Target, a MarR family DNA-binding transcriptional regulator from Micrococcales: MSKDEAGRQPLERVEAPDAPTPRPGGYWYQGSGHAPSSVEVLNLLRRYRESERRMRSRTRESMSMGETDLLALRYVLRAQSAGELLRQRDLARELDISAASVSVLVDRLIRDGYVRRVPFPSDRRSVAIEPTISGDHEVRETLSEMHRRMLETVETLTEVERAAVAKFLSGLITSVD

Starting minibinder, 70 residues: MSKAEEMFEEFVNFAKNNGIKSKKDMESYRQIYLLLFDEYLAESDEDDETAYKEFKKFEKLADEYIEKNS

A model of the two together, with the target as the first chain:
């Protein structure tokens, strides 16, 4: 047994070995198994939502707003895989967006190091889009890496802890439906 | 052919058609294809376990290709 319980503290407090030592750190562990108060849980949820909002904002601009951007990149890469060169207007048609919107999207992909504009060989008024990735353009962290980290975090929980989290999250989902 | 094998064929054809030979460039495109494949799997009807297995299969195929061809 890793801790010696001359007492266990039951979950409400016993133990204690001792009273709260102020932070940092060990305070949680002592008396309460460091069960946070309801207010502390809600503060953690607020902080998580803010962190997720920031992550979603980055994702919208460089990776997952990216839903249309990723689809655009998909079309560009698929054309290259087939040995073809995709015109910017063809991309607009595939995405079902305006010429202005596709121009803004392509500017964003260029800024992020994914594509470049080149002249279309048989129609010099046309602009084509091709990939520009070299060793100098770092690929941003993927959604797959984010999902992996989230899964790893969940896997650190015991089955009882996962059940508690699932109950809590399900209650929150119901409360806002 | 599995979804991972299909995405892998696209990756290989892309690399060949564009003369991508350096390990650094192949690894950069591997990351892009991982992102695209993750998005594809998220939009599919696959359950999470199957999607994860397909993702890891693509990752392995791409890594093996880069090791042999860079």
């Amino acid at each position: 047994m890793s801790k010696d319980e001359a007492g266990r503290q039951p979950l409400e407090r016993v133990e204690a070995p001792d009273a709260p030592t102020p932070r940092p750190g060990g305070y949680w562990y002592q008396g309460s198994g460091h069960a946070p108060s309801s207010v502390e849980v809600l503060n953690l949820l607020r902080r998580y939502r803010e962190s997720e909002r920031r992550m979603r904002s980055r994702t919208r601009e460089s990776m997952s707003m990216g839903e249309t951007d990723l689809l655009a990149l998909r079309y560009v890469l698929r054309a290259q895989s087939a040995g073809e060169l995709l015109r910017q207007r063809d991309l607009a048609r595939e995405l079902d967006i305006s010429a202005a919107s596709v121009s803004v999207l392509v500017d964003r992909l260029i800024r992020d190091g994914y594509v470049r504009r080149v002249p279309f060989p048989s129609d010099r008024r046309s602009v084509a889009i091709e990939p520009t990735i070299s060793g100098d353009h770092e690929v941003r962290e993927t959604l797959s890496e984010m999902h992996r980290r989230m899964l790893e975090t969940v896997e650190t929980l015991t089955e009882v802890e996962r059940a508690a989290v699932a109950k809590f999250l399900s209650g929150l989902i119901t409360s806002v439906d | 052919m599995s979804k991972a094998e299909e995405m892998f064929e696209e990756f290989v054809n892309f690399a060949k058609n564009n003369g991508i030979k350096s390990k650094k460039d192949m690894e950069s495109y591997r990351q892009i294809y991982l992102l695209l494949f993750d998005e594809y799997l998220a939009e599919s009807d696959e359950d999470d376990e199957t999607a994860y297995k397909e993702f890891k299969k693509f990752e392995k195929l791409a890594d093996e290709y880069i090791e042999k061809n860079s």

The site combined a target helix, carrying Leu70, Arg74, Leu77, Arg78, Gln80 and Ser81, with the stretch from target Pro131 through a loop to Ser144. From binder helix 1, Glu10 paired with both arginines and Phe14 lay against target Leu77, Gln80, Ser81 and Pro131. Binder helix 2 met the loop and set Leu35 and Leu36 against target Leu70, while Phe55 on binder helix 3 touched target Ser144.

Every structure and every verdict on binding came from prediction, not measurement. Each design was built on the best so far, the incumbent, and compared with it.

## Design 1: Tyr40 to Glu

Mutating Tyr40 to Glu was predicted to make the binder more potent at binding than the starting design. On binder helix 2, the tyrosine had made no consistent contact, whereas the glutamate formed salt bridges with target Arg74 and Arg78. Charge pairing probably explained the gain, perhaps helped by binder Glu39 no longer lying near the like-charged target Glu67. Binder Lys24 and Tyr29 lost their packing against target Gly135 and Leu77, respectively. Glu40 was carried forward.

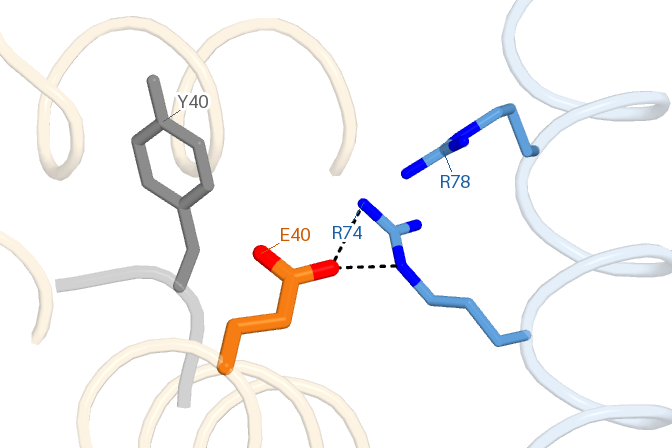
Tyr40 to Glu beside target Arg74 and Arg78, with the old side chain gray, the new one orange and target residues blue. Dashes in these pictures mark polar contacts in a single prediction; a bond that most other predictions lack is treated as absent in the text.

## Design 2: Glu9 to Gln, Asp25 to Asn

The predicted effect of Glu9 to Gln with Asp25 to Asn was reduced target engagement. On binder helix 1, Glu9 had only grazed target Ser81, and the glutamine found no lasting partner. On helix 2, Asn25 kept the aspartate's hydrogen bond to the backbone of target Gly135 but no longer packed against that residue. Each mutation removed a negative charge, and neither could be blamed alone. Both were dropped.

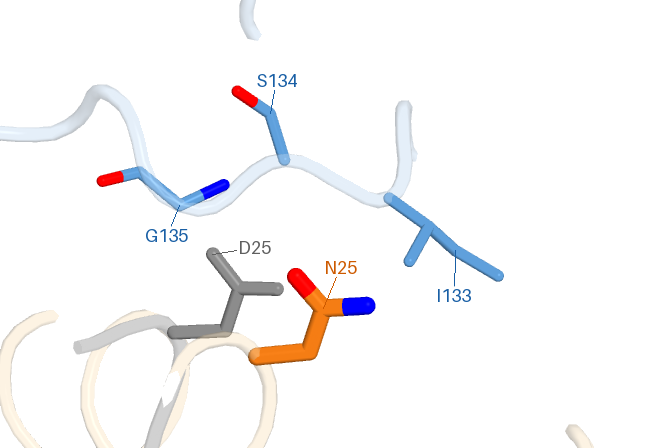
Asp25 to Asn beside target Ile133, Ser134 and Gly135.

## Design 3: Asp25 to His

For Asp25 to His, the computed call was no real difference. Histidine moved the hydrogen bond from the backbone of target Gly135 to that of Ile133 and lay along Ile133, Ser134 and Gly135. Binder Ile32 also picked up target Val139. The loop apparently did not require an acid here, since its backbone offered both donors and acceptors. The incumbent kept Asp25.

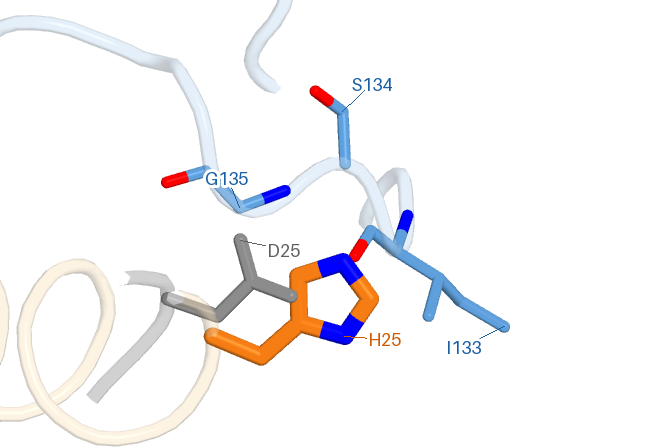
Asp25 to His with target Ile133, Ser134 and Gly135.

## Design 4: Asp25 to Gly

Asp25 to Gly pushed predicted binding sharply downward. The aspartate had hydrogen-bonded to the backbone of target Gly135, but the variant could not be placed reliably, so its contacts were unknown. Glycine has no side chain to reach the loop and tends to loosen helices, and either could have contributed. It was discarded.

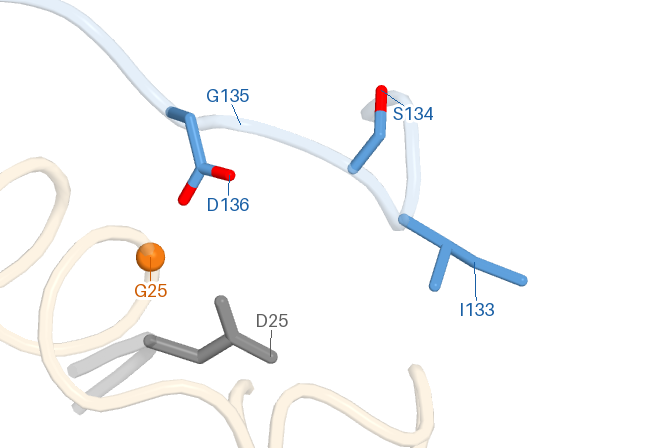
Asp25 to Gly with target Ile133, Ser134, Gly135 and Asp136.

## Design 5: Tyr29 to Leu

The Tyr29 to Leu variant was modelled to bind worse than the incumbent. From binder helix 2, the tyrosine had hydrogen-bonded to the backbone of target Thr132. Leucine, shorter and without a hydroxyl, rested against target Ile133 instead. Binder Glu10, Asn13 and Phe14 all lost contacts with target Ser81, suggesting that the tyrosine also helped seat helix 1. Tyr29 stayed.

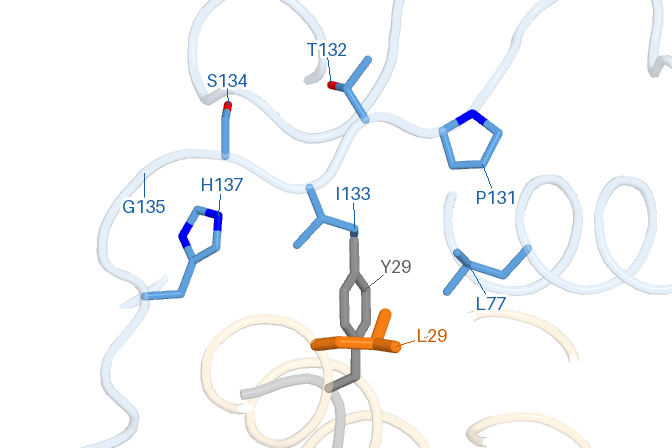
Tyr29 to Leu among target residues including Leu77, Pro131, Thr132 and Ile133.

## Design 6: Glu10 to Arg

When Glu10 to Arg was introduced into the incumbent, predicted binding declined steeply. The helix 1 glutamate had made a salt bridge with target Arg74 and, through its backbone, a hydrogen bond to target Ser81. No trustworthy pose emerged for the variant. Repulsion from target Arg74 and Arg78 was a likely cause, and Glu10 was retained.

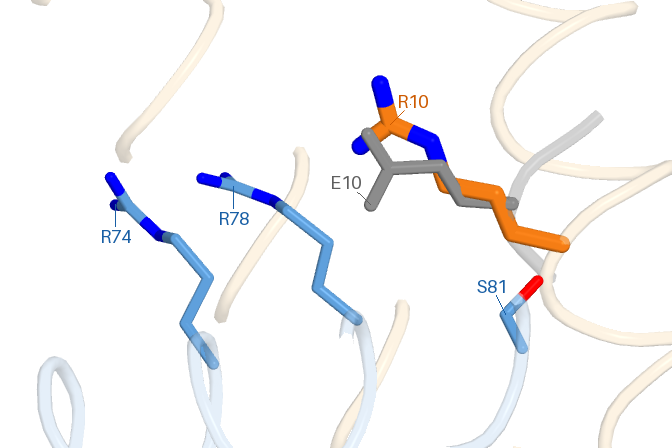
Glu10 to Arg with target Arg74, Arg78 and Ser81.

## Design 7: Ile32 to Met

Ile32 to Met was predicted to leave the binder less potent at binding. In the middle of binder helix 2, isoleucine had touched target Tyr114 and His137. Methionine kept Tyr114 but exchanged His137 for target Leu73 and Leu77. These contacts did not explain the decline, although ordering a more flexible side chain may have carried a cost. Ile32 stayed.

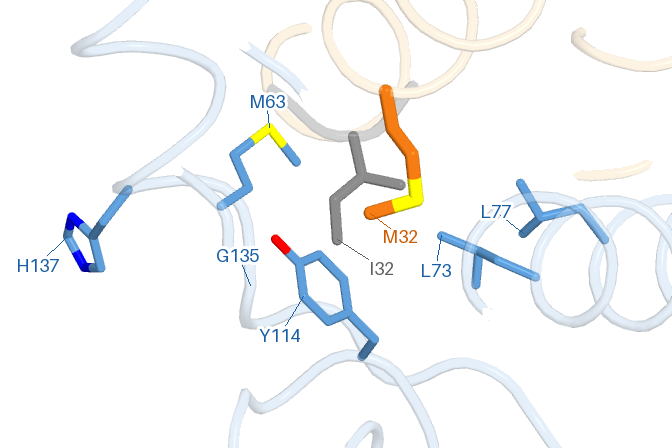
Ile32 to Met among target residues including Leu73, Leu77, Tyr114 and His137.

## Design 8: Tyr52 to Leu

With Tyr52 to Leu, computed target engagement was comparable to the incumbent's. The tyrosine on binder helix 3 had lain against target His147 and Leu151, and leucine kept only Leu151. Salt bridges from binder Asp38 to target Arg56 and from binder Glu39 to target Arg60 also disappeared. Neither the ring nor those bridges seemed essential. The mutation was not adopted.

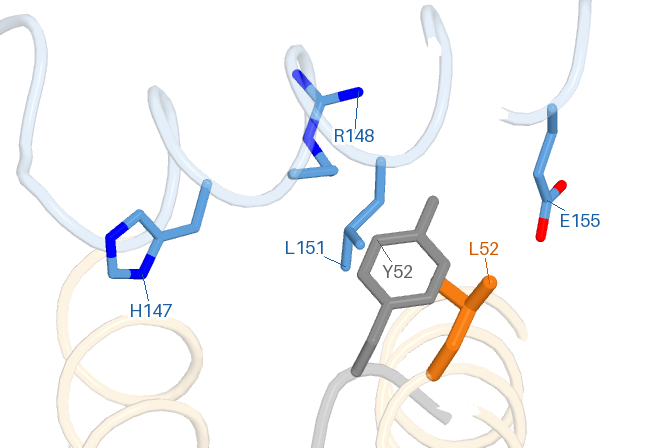
Tyr52 to Leu with target His147, Arg148, Leu151 and Glu155.

## Design 9: Phe55 to Pro

For Phe55 to Pro, the predicted verdict was about the same binding. The helix 3 phenylalanine had rested on target Ser144, which proline scarcely reached. Binder Asp38 gained a hydrogen bond to that serine's backbone while losing target Arg56, and binder Ile20 met target Ile133. Proline usually disrupts helices, and the contacts did not clearly explain its tolerance here. Phe55 remained.

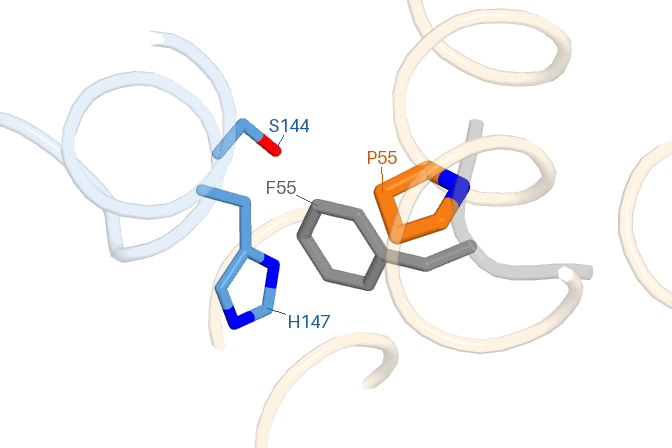
Phe55 to Pro beside target Ser144 and His147.

## Design 10: Tyr52 to Thr

Tyr52 to Thr left predicted binding basically where it was. The small, polar threonine gave up the tyrosine's contact with target Leu151 and only brushed His147. Elsewhere, binder Ser28 gained a hydrogen bond to the backbone of target Ser134, and binder Ile32 left target Tyr114. Like the leucine variant, this suggested that position 52 contributed little. The incumbent was unchanged.

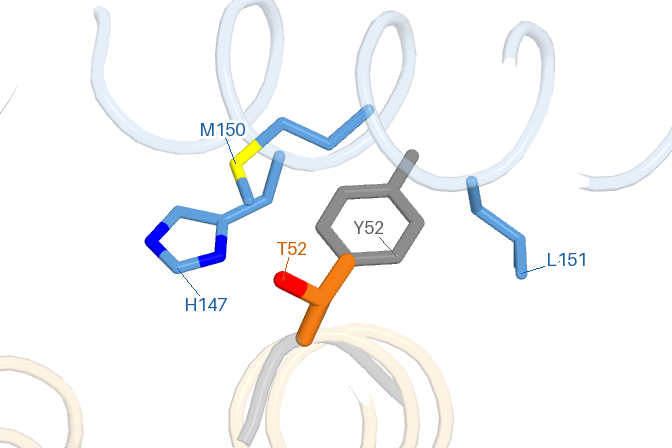
Tyr52 to Thr with target His147, Met150 and Leu151, the old binder laid onto the new pose.

## Design 11: Leu36 to Phe

The Leu36 to Phe variant was modelled to bind much as the incumbent did. On binder helix 2, leucine had covered target Leu70 and Arg74, and the larger ring extended to Leu73 and Leu77. However, binder Leu35 lost target Met63, and the salt bridges to target Arg56 and Arg60 broke. The patch seemed to accept extra bulk without a net reward, and Leu36 stayed.

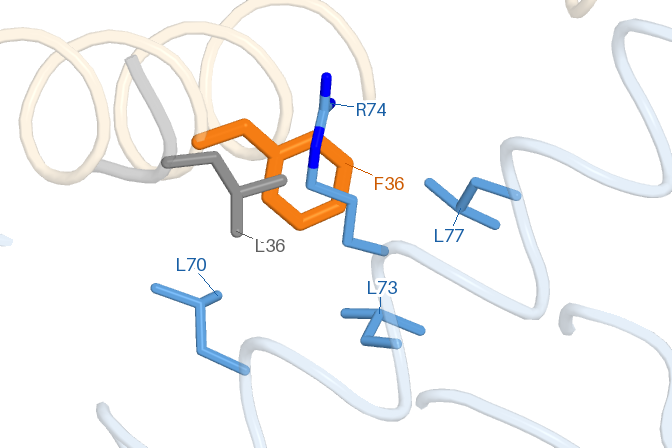
Leu36 to Phe with target Leu70, Leu73, Arg74 and Leu77.

## Design 12: Met7 to Ile, Leu36 to Gly

When Met7 to Ile and Leu36 to Gly were introduced together, predicted binding declined. Met7 on binder helix 1 had made only glancing contact with target Arg74, while binder Leu36 had sat against target Leu70 and Arg74. The new pose was too uncertain to read. Glycine plausibly removed hydrophobic cover and weakened helix 2, but its effect was not isolated. Neither mutation was kept.

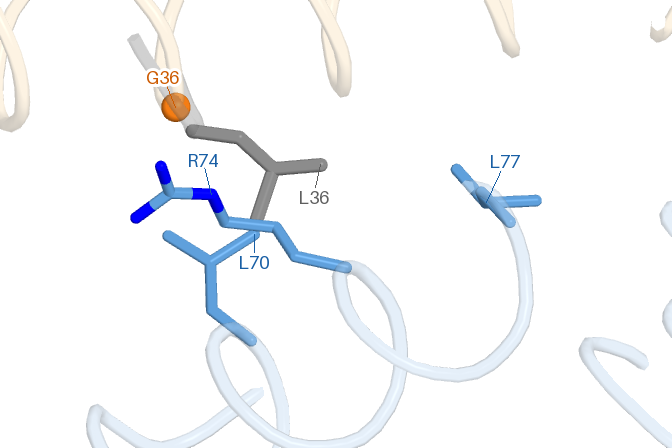
Leu36 to Gly with target Leu70, Arg74 and Leu77.

## Design 13: Phe14 to Met

Phe14 to Met was predicted to render the binder more potent at binding. Methionine kept the ring's contacts with target Leu77, Gln80 and Ser81 but let go of Pro131. Binder Asn17 and Asn18 now packed against target Gln80, with Asn17 gaining a hydrogen bond to it through its backbone and Asn18 losing one. A slimmer side chain may have let helix 1 settle more comfortably. Met14 joined Glu40 in the incumbent.

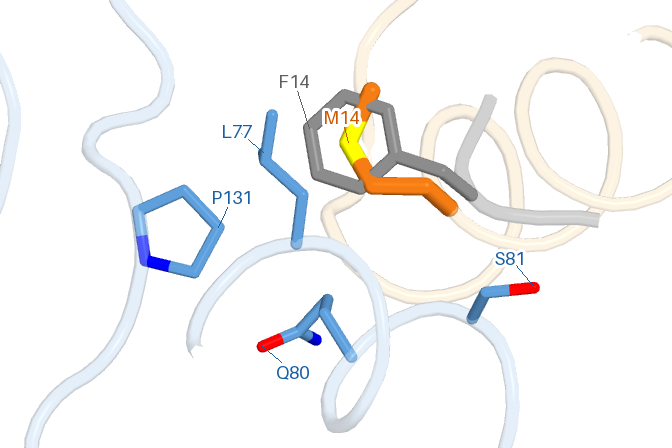
Phe14 to Met with target Leu77, Gln80, Ser81 and Pro131.

## Design 14: Asp38 to Asn

The computed effect of Asp38 to Asn was weaker target engagement. The helix 2 aspartate had hydrogen-bonded to target Ser144, whereas asparagine merely touched it. Binder Asn17 also lost its recently gained contacts with target Gln80. A carboxylate generally accepts hydrogen bonds more strongly than an amide, which may have mattered here. Asp38 was retained.

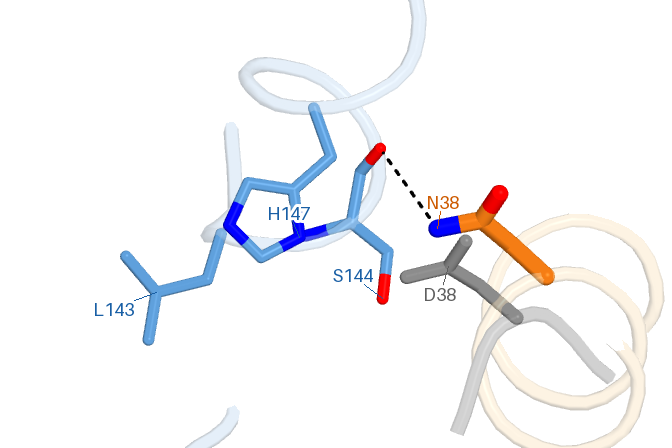
Asp38 to Asn beside target Leu143, Ser144 and His147.

## Design 15: Met14 to Val, Asp48 to Phe

For Met14 to Val with Asp48 to Phe, the computed call was far better binding. Valine touched target Leu77, Gln80 and Ser81, as methionine had. On binder helix 3, Asp48 had lacked a regular partner, but phenylalanine reached target Met150, a good hydrophobic match for a ring.

The pose also shifted. Binder Tyr29 moved its hydrogen bond from the backbone of target Thr132 to that of Ile133, and binder Gln31 bonded to the backbone of target Val139. Less favorably, binder Arg30 approached target Arg140. The credit could not be divided between the mutations, and both were carried forward with Glu40.

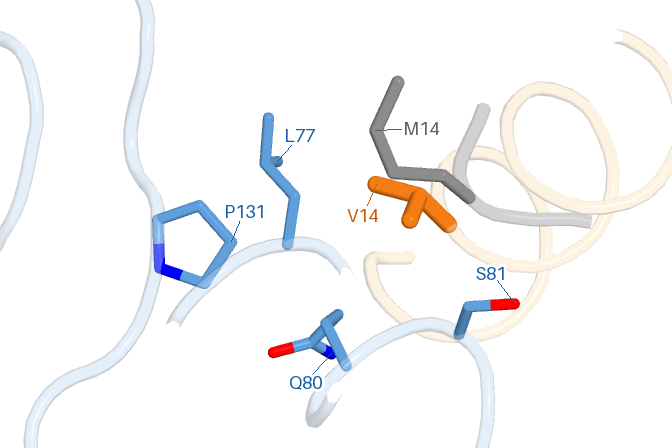
Met14 to Val with target Leu77, Gln80, Ser81 and Pro131.

## Design 16: Leu34 to Tyr

Leu34 to Tyr drove predicted binding far below the incumbent's. Both side chains leaned on target Arg140 from binder helix 2, but binder Tyr29 lost its hydrogen bond to the backbone of target Ile133. The bulkier ring may have disturbed the fit along the loop, though the contacts did not account for so large a drop. Leu34 stayed.

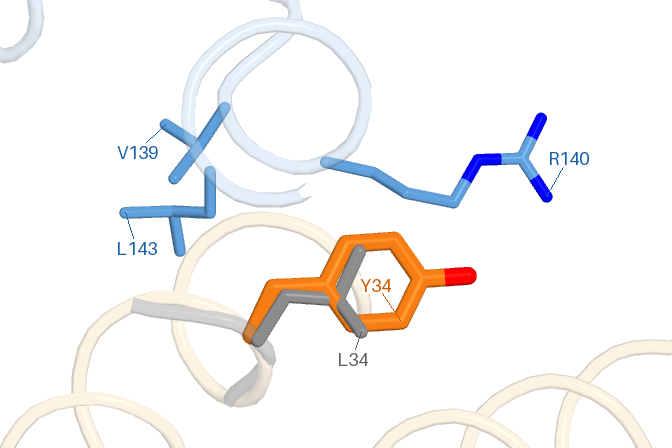
Leu34 to Tyr beside target Val139, Arg140 and Leu143.

## Design 17: Glu10 to Trp, Tyr33 to Trp

The variant with Glu10 to Trp and Tyr33 to Trp was modelled to bind worse. Binder Trp10 lay against target Leu77 and Arg78 and hydrogen-bonded to the Leu77 backbone, but the glutamate's salt bridge with target Arg74 was gone. Trp33 on binder helix 2 touched target Leu77 as tyrosine had, while binder Val14 lost that contact. A preference for an acid at position 10 would fit both this result and the arginine variant, although Trp33 could have contributed. Neither mutation was kept.

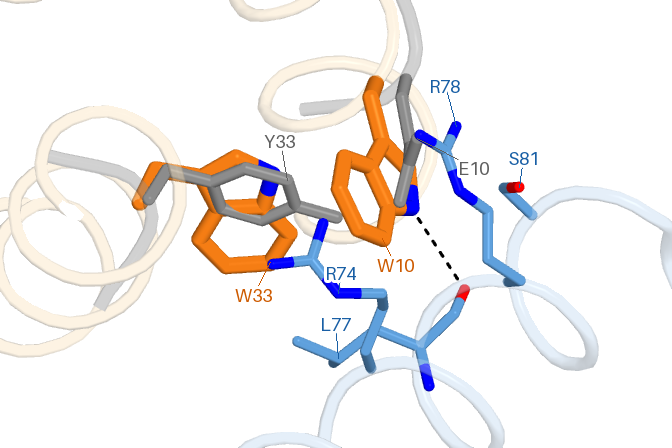
Glu10 to Trp and Tyr33 to Trp with target Arg74, Leu77, Arg78 and Ser81.

## What the predictions favored

Design 15 was the best overall and was predicted to bind far better than the start, with a confidently modelled interface. Its net mutations were Phe14 to Val, Tyr40 to Glu and Asp48 to Phe.

Final sequence: MSKAEEMFEEFVNVAKNNGIKSKKDMESYRQIYLLLFDEELAESDEDFETAYKEFKKFEKLADEYIEKNS

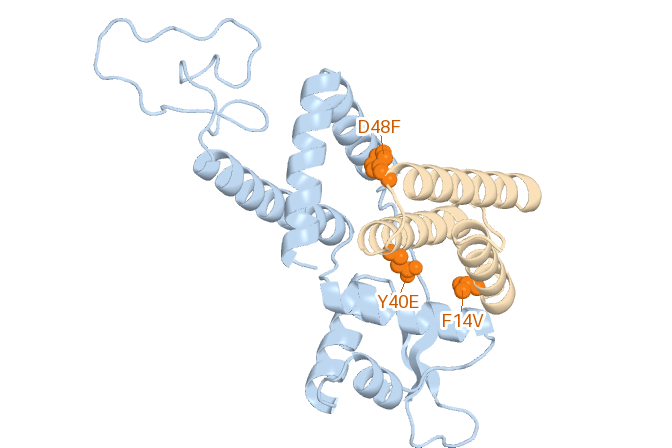
The whole final complex, with the target pale blue, the binder pale orange and side chains that differ from the start as orange spheres.

The predictions favored acids facing target Arg74 and Arg78. Binder Glu10 bridged to Arg74, and Glu40 helped when introduced, although it made no steady contact in the final model. Aspartate was also preferred to asparagine at binder position 38, where it finally paired with target Arg56 and His147.

For the hydrophobic center, around target Leu70, Leu73 and Leu77, the best model used binder Val14, Ile32, Tyr33, Leu35 and Leu36. Methionine beat phenylalanine at 14, isoleucine beat methionine at 32, and position 36 accepted leucine or phenylalanine. Val14 was favored in combination with Phe48, whose ring met target Met150. Along the target loop, the predictions favored hydrogen-bonding side chains on the binder, namely tyrosine at 29 and aspartate or histidine at 25. Binder positions 52 and 55 tolerated the replacements tried.

The predictions argued most strongly against arginine at binder position 10, glycine at 25 and tyrosine at 34. Tryptophan at 10 and glycine at 36 were also suspect, though each was tested only alongside another mutation.